Client: This site on an alphaproteobacterial rhamnosyltransferase is a helical surface where leucines and alanines lie among aspartates and arginines. How does a nanobody cover the greasy parts without burying charges that have no partner?

The target sequence: MPKRRKAGSERGRIALWHSLAHIEFVAIDLALDMAGRFGGEMSREFIDDFLNVAADEALHFALIERHLATMGSHYGALPAHGGLWDAASETRHDVAARLAVVPMVLEARGLDVTPGTRDRVKALGDARGAVILQRILDDEIRHVRYGANHFDAEAKRRNAAPAILWKTLVSRHFHGVVKPPFNDSARSAAGLSREFYAALV

The starting nanobody: QVQLQESGGGLVQPGGSLRLSCAASGFTSDIVAMRWYRQAPGEEREFVAFILWILGITNYADSVKGRFTISRDNGKNTLYLQMNSLKPEDTAVYFCVAKGFDNSNSWGQGTQVTVSS

The two are predicted to dock like this:
Amino acid sequence: MPKRRKAGSERGRIALWHSLAHIEFVAIDLALDMAGRFGGEMSREFIDDFLNVAADEALHFALIERHLATMGSHYGALPAHGGLWDAASETRHDVAARLAVVPMVLEARGLDVTPGTRDRVKALGDARGAVILQRILDDEIRHVRYGANHFDAEAKRRNAAPAILWKTLVSRHFHGVVKPPFNDSARSAAGLSREFYAALV
Amino acid sequence: QVQLQESGGGLVQPGGSLRLSCAASGFTSDIVAMRWYRQAPGEEREFVAFILWILGITNYADSVKGRFTISRDNGKNTLYLQMNSLKPEDTAVYFCVAKGFDNSNSWGQGTQVTVSS
Repeated sequence: MPKRRKAGSERGRIALWHSLAHIEFVAIDLALDMAGRFGGEMSREFIDDFLNVAADEALHFALIERHLATMGSHYGALPAHGGLWDAASETRHDVAARLAVVPMVLEARGLDVTPGTRDRVKALGDARGAVILQRILDDEIRHVRYGANHFDAEAKRRNAAPAILWKTLVSRHFHGVVKPPFNDSARSAAGLSREFYAALV
Repeated sequence: QVQLQESGGGLVQPGGSLRLSCAASGFTSDIVAMRWYRQAPGEEREFVAFILWILGITNYADSVKGRFTISRDNGKNTLYLQMNSLKPEDTAVYFCVAKGFDNSNSWGQGTQVTVSS
């Protein structure tokens, strides 16, 4: 059997875990920016929640970097501030827009895709990687819940229907696509009901 | 289980400086992040400063930015708070808090800082 098949499979594995490390590394900065930029106008609970997010993302990054080391690799890419920070820049002036896009679109997409990635990684014999992805999934549910809870409170303060406000802010500020398949059970567990996202197709 | 002991509090005049220490013991390899909180008499606890334990990235309350610096010494499992340009409103009991791998929070007993002329 060819050596190139094994090398290509290992190269593909390393590329996956590098991309996951990068996502988690940038997520640290996004959580700290949420707490620092909007903490003064929100609540003590808001600051605590998003500092907890930053700590969880740092733990995820550390787990992924350690896993890369077992594959003879390491996170060596510089942080990319462009794409993910573009979403942050677009929402820098409005906490409701930031909550709608960062935790409620970007983190929530993680709920949709992470279970499949976990199952594929496990089927390929990477049980340790599957455990890491399960921890990331469990923490992401909590992170989306923080975002949804604070968004609902802010919508109430504005006398706005949360799902309507959310759709308006996502349409205005998120330049990607919110698309199926959705993880309805995890989104429901996070307090992100289908009323938010079902009509965006 | 992480155990925390604060020290370095005391009485200082306005404009003065203090350095608080928080020594961590027990299962210190589980520490993910650490914080300083403070509580004045009759008030709720308030956030002061935060550090990611491994990466060293920090965050501060607006009221202390530019005056306080959080840092750590991983070799000694010790968290620091350098407090400069102290004001009477900085008077409080200061607590360190450790967030663990299991999402638990461990609190120290606190150290009193009093800023008075």

Consultant: It has to match the chemistry locally. At the start, binder F47, F50 and L52 cover a nonpolar stretch that includes target L32, I47, L51, A55 and A58, while binder E44 and K99 pair with target R44 and D56. Numbering runs sequentially along each chain, with no antibody scheme. All structures and binding effects here are computed, and none has been tested experimentally.

Client: What happens to binding in the nanobody's L52D variant?

Consultant: It likely drops sharply. Binder L52, in CDR2, rests against target A55 and A58, and with aspartate no reliable pose emerges. Alanine methyl groups probably offer nothing to repay stripping water from a carboxylate.

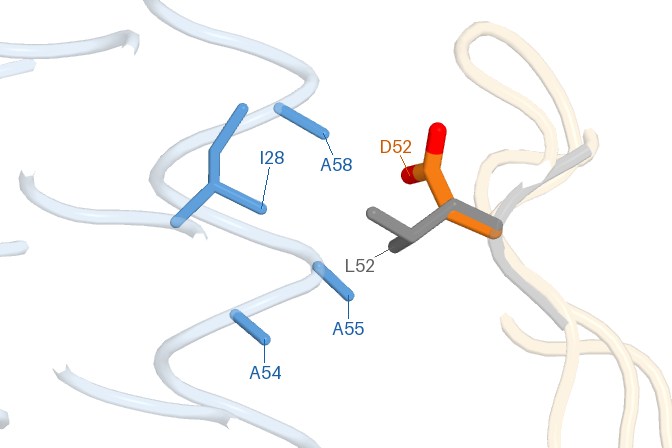
L52D overlaid on the earlier pose near target A55 and A58, with the old side chain gray, the new one orange and target residues blue. Dashes in these pictures mark polar contacts in a single prediction; the description keeps to bonds found in a majority of the models.

Client: How would F50Y change engagement with the target?

Consultant: It is predicted to weaken it. Binder F50, also in CDR2, lies against target L32 and L51, whereas the tyrosine variant cannot be placed with confidence. The added hydroxyl may be poorly accommodated beside those leucines.

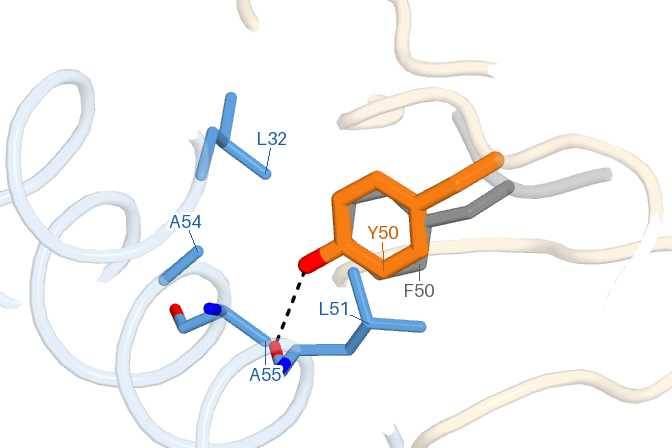
F50Y with target L32 and L51.

Client: If the running best acquires K99Y, which way does binding move?

Consultant: Strongly upward, most likely, so K99Y is carried forward. The CDR3 lysine touches target A55 and forms a salt bridge with D56. Tyrosine spreads over target N52, A55 and D56 and hydrogen-bonds to D56, so it plausibly adds packing while still satisfying the acid. Elsewhere, binder N103 gains a hydrogen bond to target D56, and binder I57 loses contact with target L32.

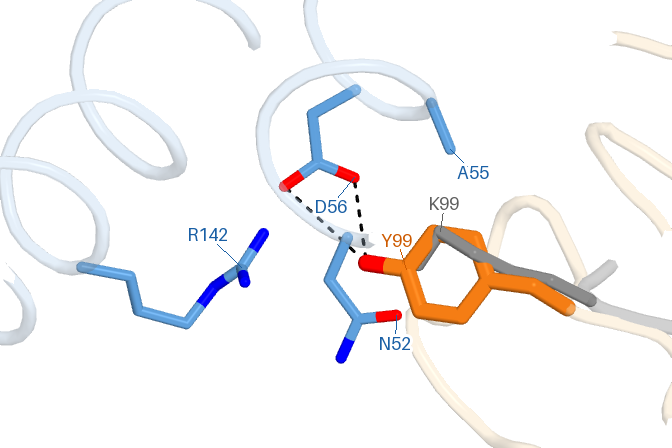
K99Y with target N52, A55 and D56.

Client: Is N103Q expected to enhance or reduce affinity?

Consultant: It is expected to enhance it, and it joins the running best. In CDR3, asparagine hydrogen-bonds to target D56 and leans on R142. Glutamine instead hydrogen-bonds to target D139 and R142. Its extra methylene probably brings the amide, both a donor and an acceptor, within reach of these opposite charges.

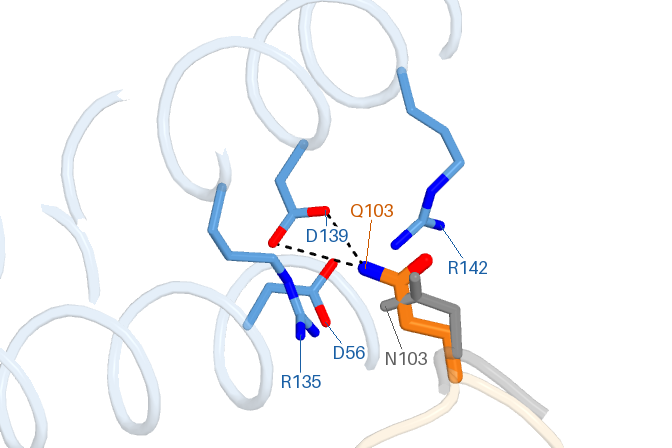
N103Q with target D56, D139 and R142.

Client: Would swapping the running best for the Q103G variant improve our hit?

Consultant: No, the prediction is a large setback. The hydrogen bonds to target D139 and R142 vanish, and glycine makes no lasting contact in their place. It may also loosen the loop.

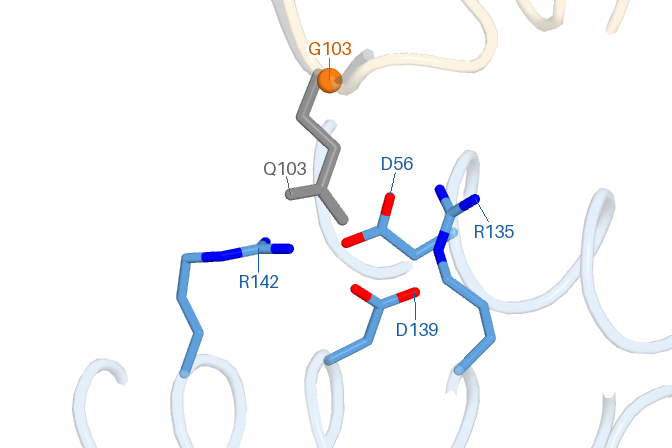
Q103G with target D139 and R142.

Client: What happens to binding with Q103R?

Consultant: It likely stays about level, so glutamine remains. Arginine replaces the amide's hydrogen bonds with a salt bridge to target D139 and packing against R142, but its positive charge sits close to target R135 and R142. Attraction and repulsion may roughly cancel.

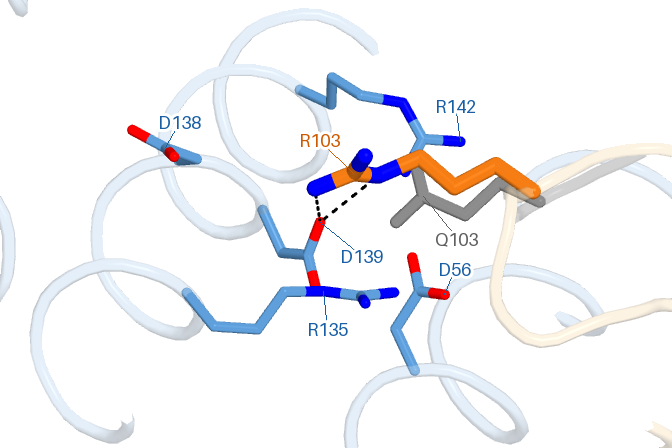
Q103R with target R135, D139 and R142.

Client: How would Y99H change engagement?

Consultant: It is predicted to weaken it greatly. Tyrosine covers target N52, A55 and D56, here with hydrogen bonds to D56 and R142, while the histidine variant has no dependable pose. The smaller ring probably cannot supply the same surface and reach.

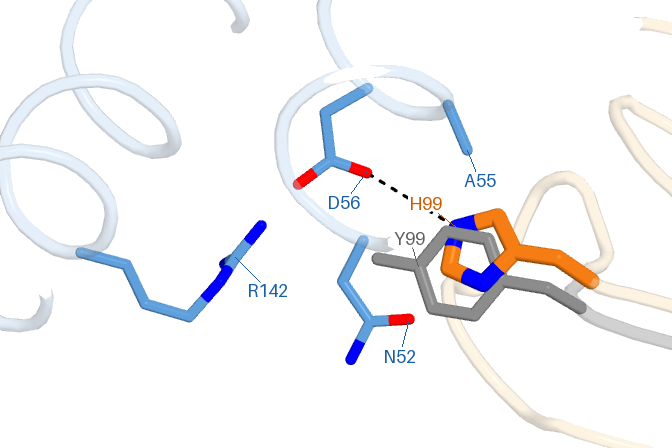
Y99H with target N52, A55, D56 and R142.

Client: Suppose the running best takes on R35G. Where does binding go?

Consultant: Steeply downward, most likely. Binder R35, in CDR1, forms a salt bridge with target D48 and a hydrogen bond with N52 in this model. With glycine the placement becomes uncertain, perhaps because those links are gone and the backbone is more flexible.

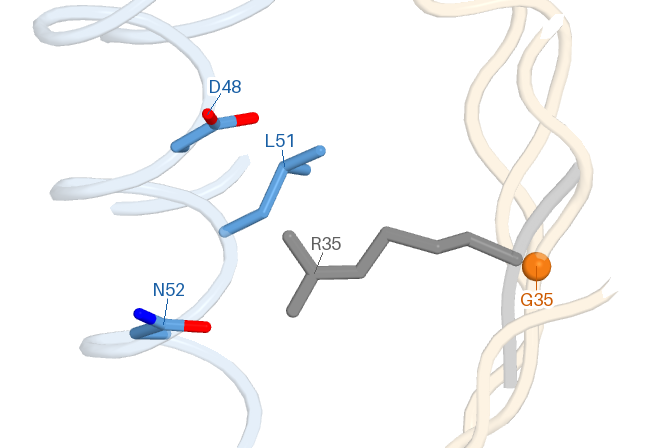
R35G overlaid on the earlier pose near target D48 and N52.

Client: Should we expect L52W to enhance or reduce affinity?

Consultant: A large reduction is expected. Leucine fits against target A55 and A58, but tryptophan yields no trustworthy pose. Its indole may be too bulky. Together with L52D, this suggests that both size and polarity matter here.

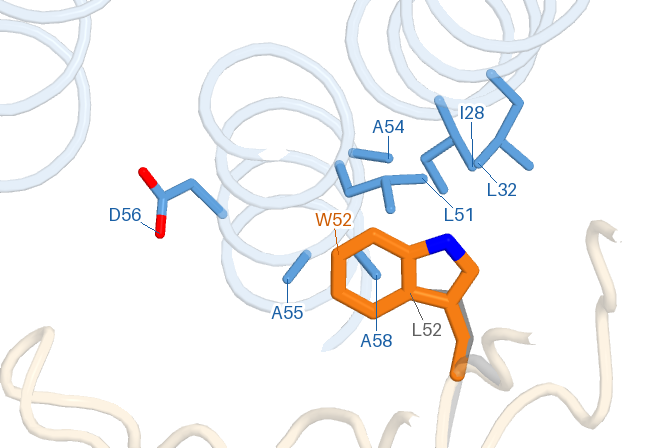
L52W overlaid on the earlier pose near target A55 and A58.

Client: Would moving to the I57R variant improve our hit?

Consultant: Yes, a large predicted improvement, and it becomes the running best. The CDR2 isoleucine, in this comparison, touches only target L32. Arginine lies against target F25 and forms a salt bridge with D29. A long chain with a charged tip seems well suited to an aromatic ring beside an acid.

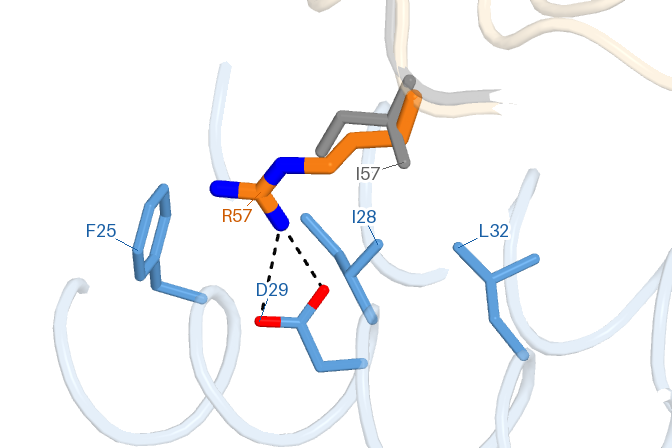
I57R with target F25, D29 and L32.

Client: What happens to binding in the A33M variant?

Consultant: It likely falls a long way. Binder A33, in CDR1, only grazes target A55, and methionine packs against it. That added contact doesn't explain the loss, though crowding is one possibility.

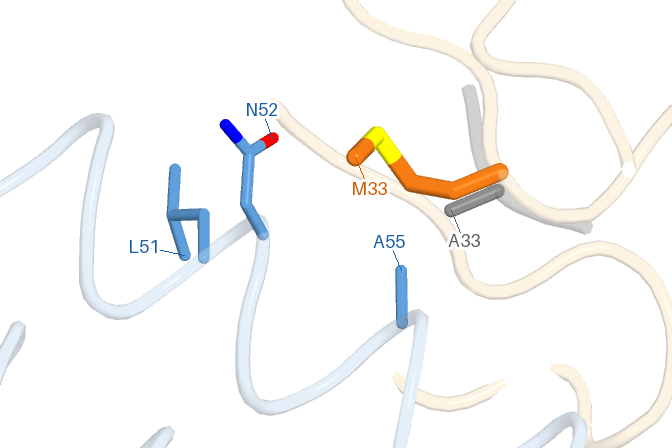
A33M with target L51, N52 and A55.

Client: How would R57Y alter engagement?

Consultant: Modelled engagement is much weaker. Tyrosine settles against target I28 and L32, giving up arginine's contact with F25 and its salt bridge to D29. The new nonpolar contact apparently cannot make up for them.

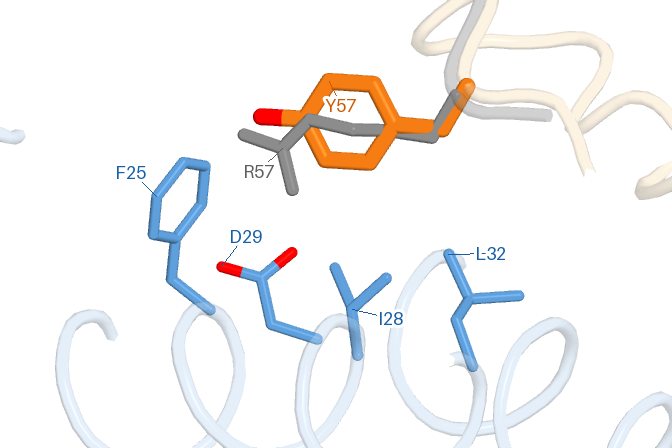
R57Y with target F25, I28, D29 and L32.

Client: If the running best acquires F50A, which way does binding move?

Consultant: Probably almost nowhere, so phenylalanine stays. The ring's packing against target L32 and L51 shrinks to a faint touch on L51. Meanwhile binder R35, L52 and I54 gain contacts with target L51, A54 and A62 respectively, while binder L52 leaves target A58 and binder R57 leaves target F25. The neighbors may compensate, making the ring dispensable even though adding a hydroxyl is unfavorable.

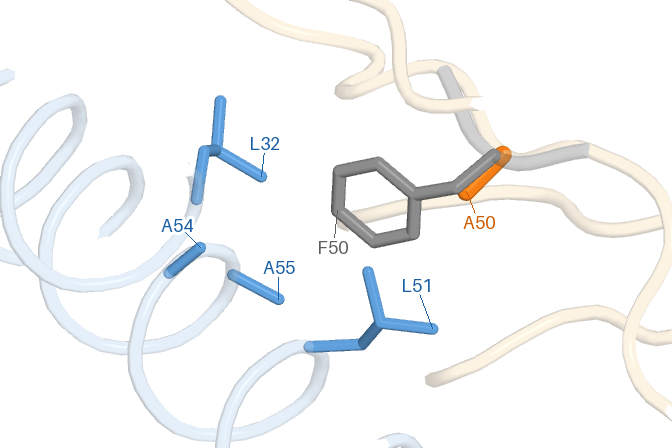
F50A with target L32, L51 and A54.

Client: Is Y99P expected to enhance or reduce affinity?

Consultant: It is expected to reduce it severely. Proline just brushes target A55, losing tyrosine's broad packing and its hydrogen bond to D56. Nearby packing rearranges, and binder Q103 loses its bond to target D139. Proline's constrained backbone may also distort CDR3.

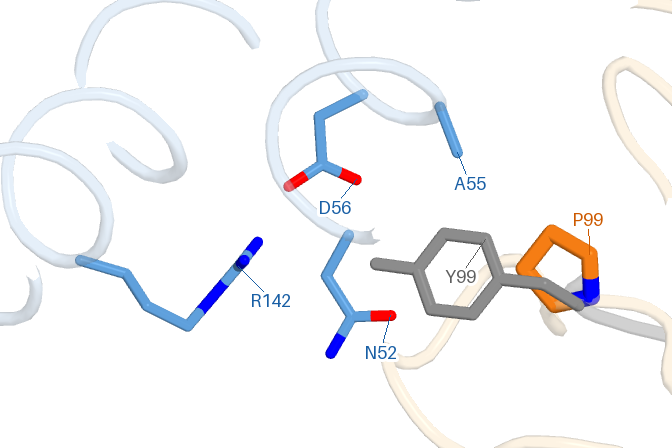
Y99P with target N52, A55 and D56.

Client: Would exchanging the running best for the R35A variant help?

Consultant: No, it is a predicted setback. Alanine loses the hydrogen bond to target N52 and finds no stable contact. Binder Y99 also lets go of target D56, and binder L52 of target A55, so the arginine may help seat its neighbors.

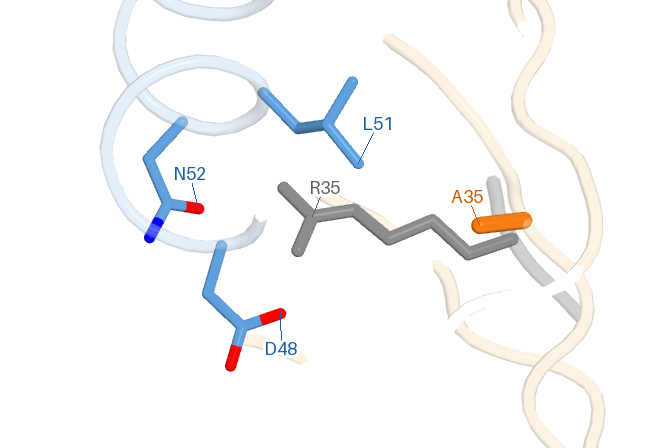
R35A with target D48, L51 and N52.

Client: What happens to binding with R57L?

Consultant: It likely goes down. Leucine touches target L32, as the original isoleucine does, in place of F25 and D29. This again points to the value of arginine's reach and charge.

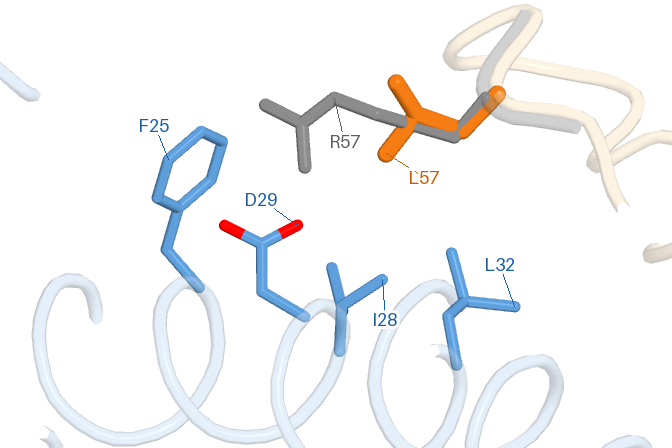
R57L with target F25, D29 and L32.

Client: How would Y99S change engagement?

Consultant: It is predicted to weaken it. Serine keeps a hydroxyl but only skims target A55, without tyrosine's contacts to N52 and D56. Binder L52 also loses target A55, although binder R57 gains packing against target D29. The hydroxyl probably needs the ring to carry it into position.

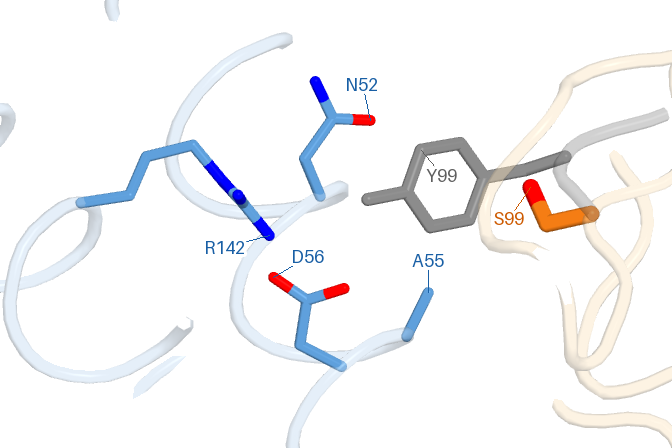
Y99S with target N52, A55 and D56.

Client: Which design comes out best overall?

Consultant: K99Y+N103Q+I57R, which is predicted to bind far better than the start and has a confidently modelled interface.

Its sequence: QVQLQESGGGLVQPGGSLRLSCAASGFTSDIVAMRWYRQAPGEEREFVAFILWILGRTNYADSVKGRFTISRDNGKNTLYLQMNSLKPEDTAVYFCVAYGFDQSNSWGQGTQVTVSS

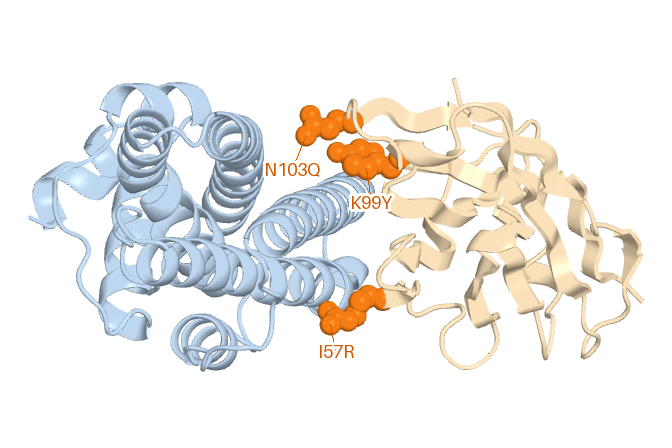
The whole final complex, with the target pale blue, the binder pale orange and the side chains of K99Y+N103Q+I57R as orange spheres.

Client: So what does this target want from a binder?

Consultant: The predictions favor a snug nonpolar center bordered by polar side chains long enough to reach the target's charges. On the binder, that means tyrosine at 99 to cover the helix and bond to target D56, and arginine at 57 for target F25 and D29. Glutamine at 103 links target D139 and R142, with arginine doing about as well, and arginine at 35 holds target N52.

In the center, they favor a medium-sized aliphatic residue at binder 52 and a small one at 33, while 50 accepts phenylalanine or alanine. They argue against an acid or a bulky ring at 52, methionine at 33 and tyrosine at 50. They also disfavor cutting back the side chain at 35, 99 or 103, or trading the salt bridge at 57 for packing alone.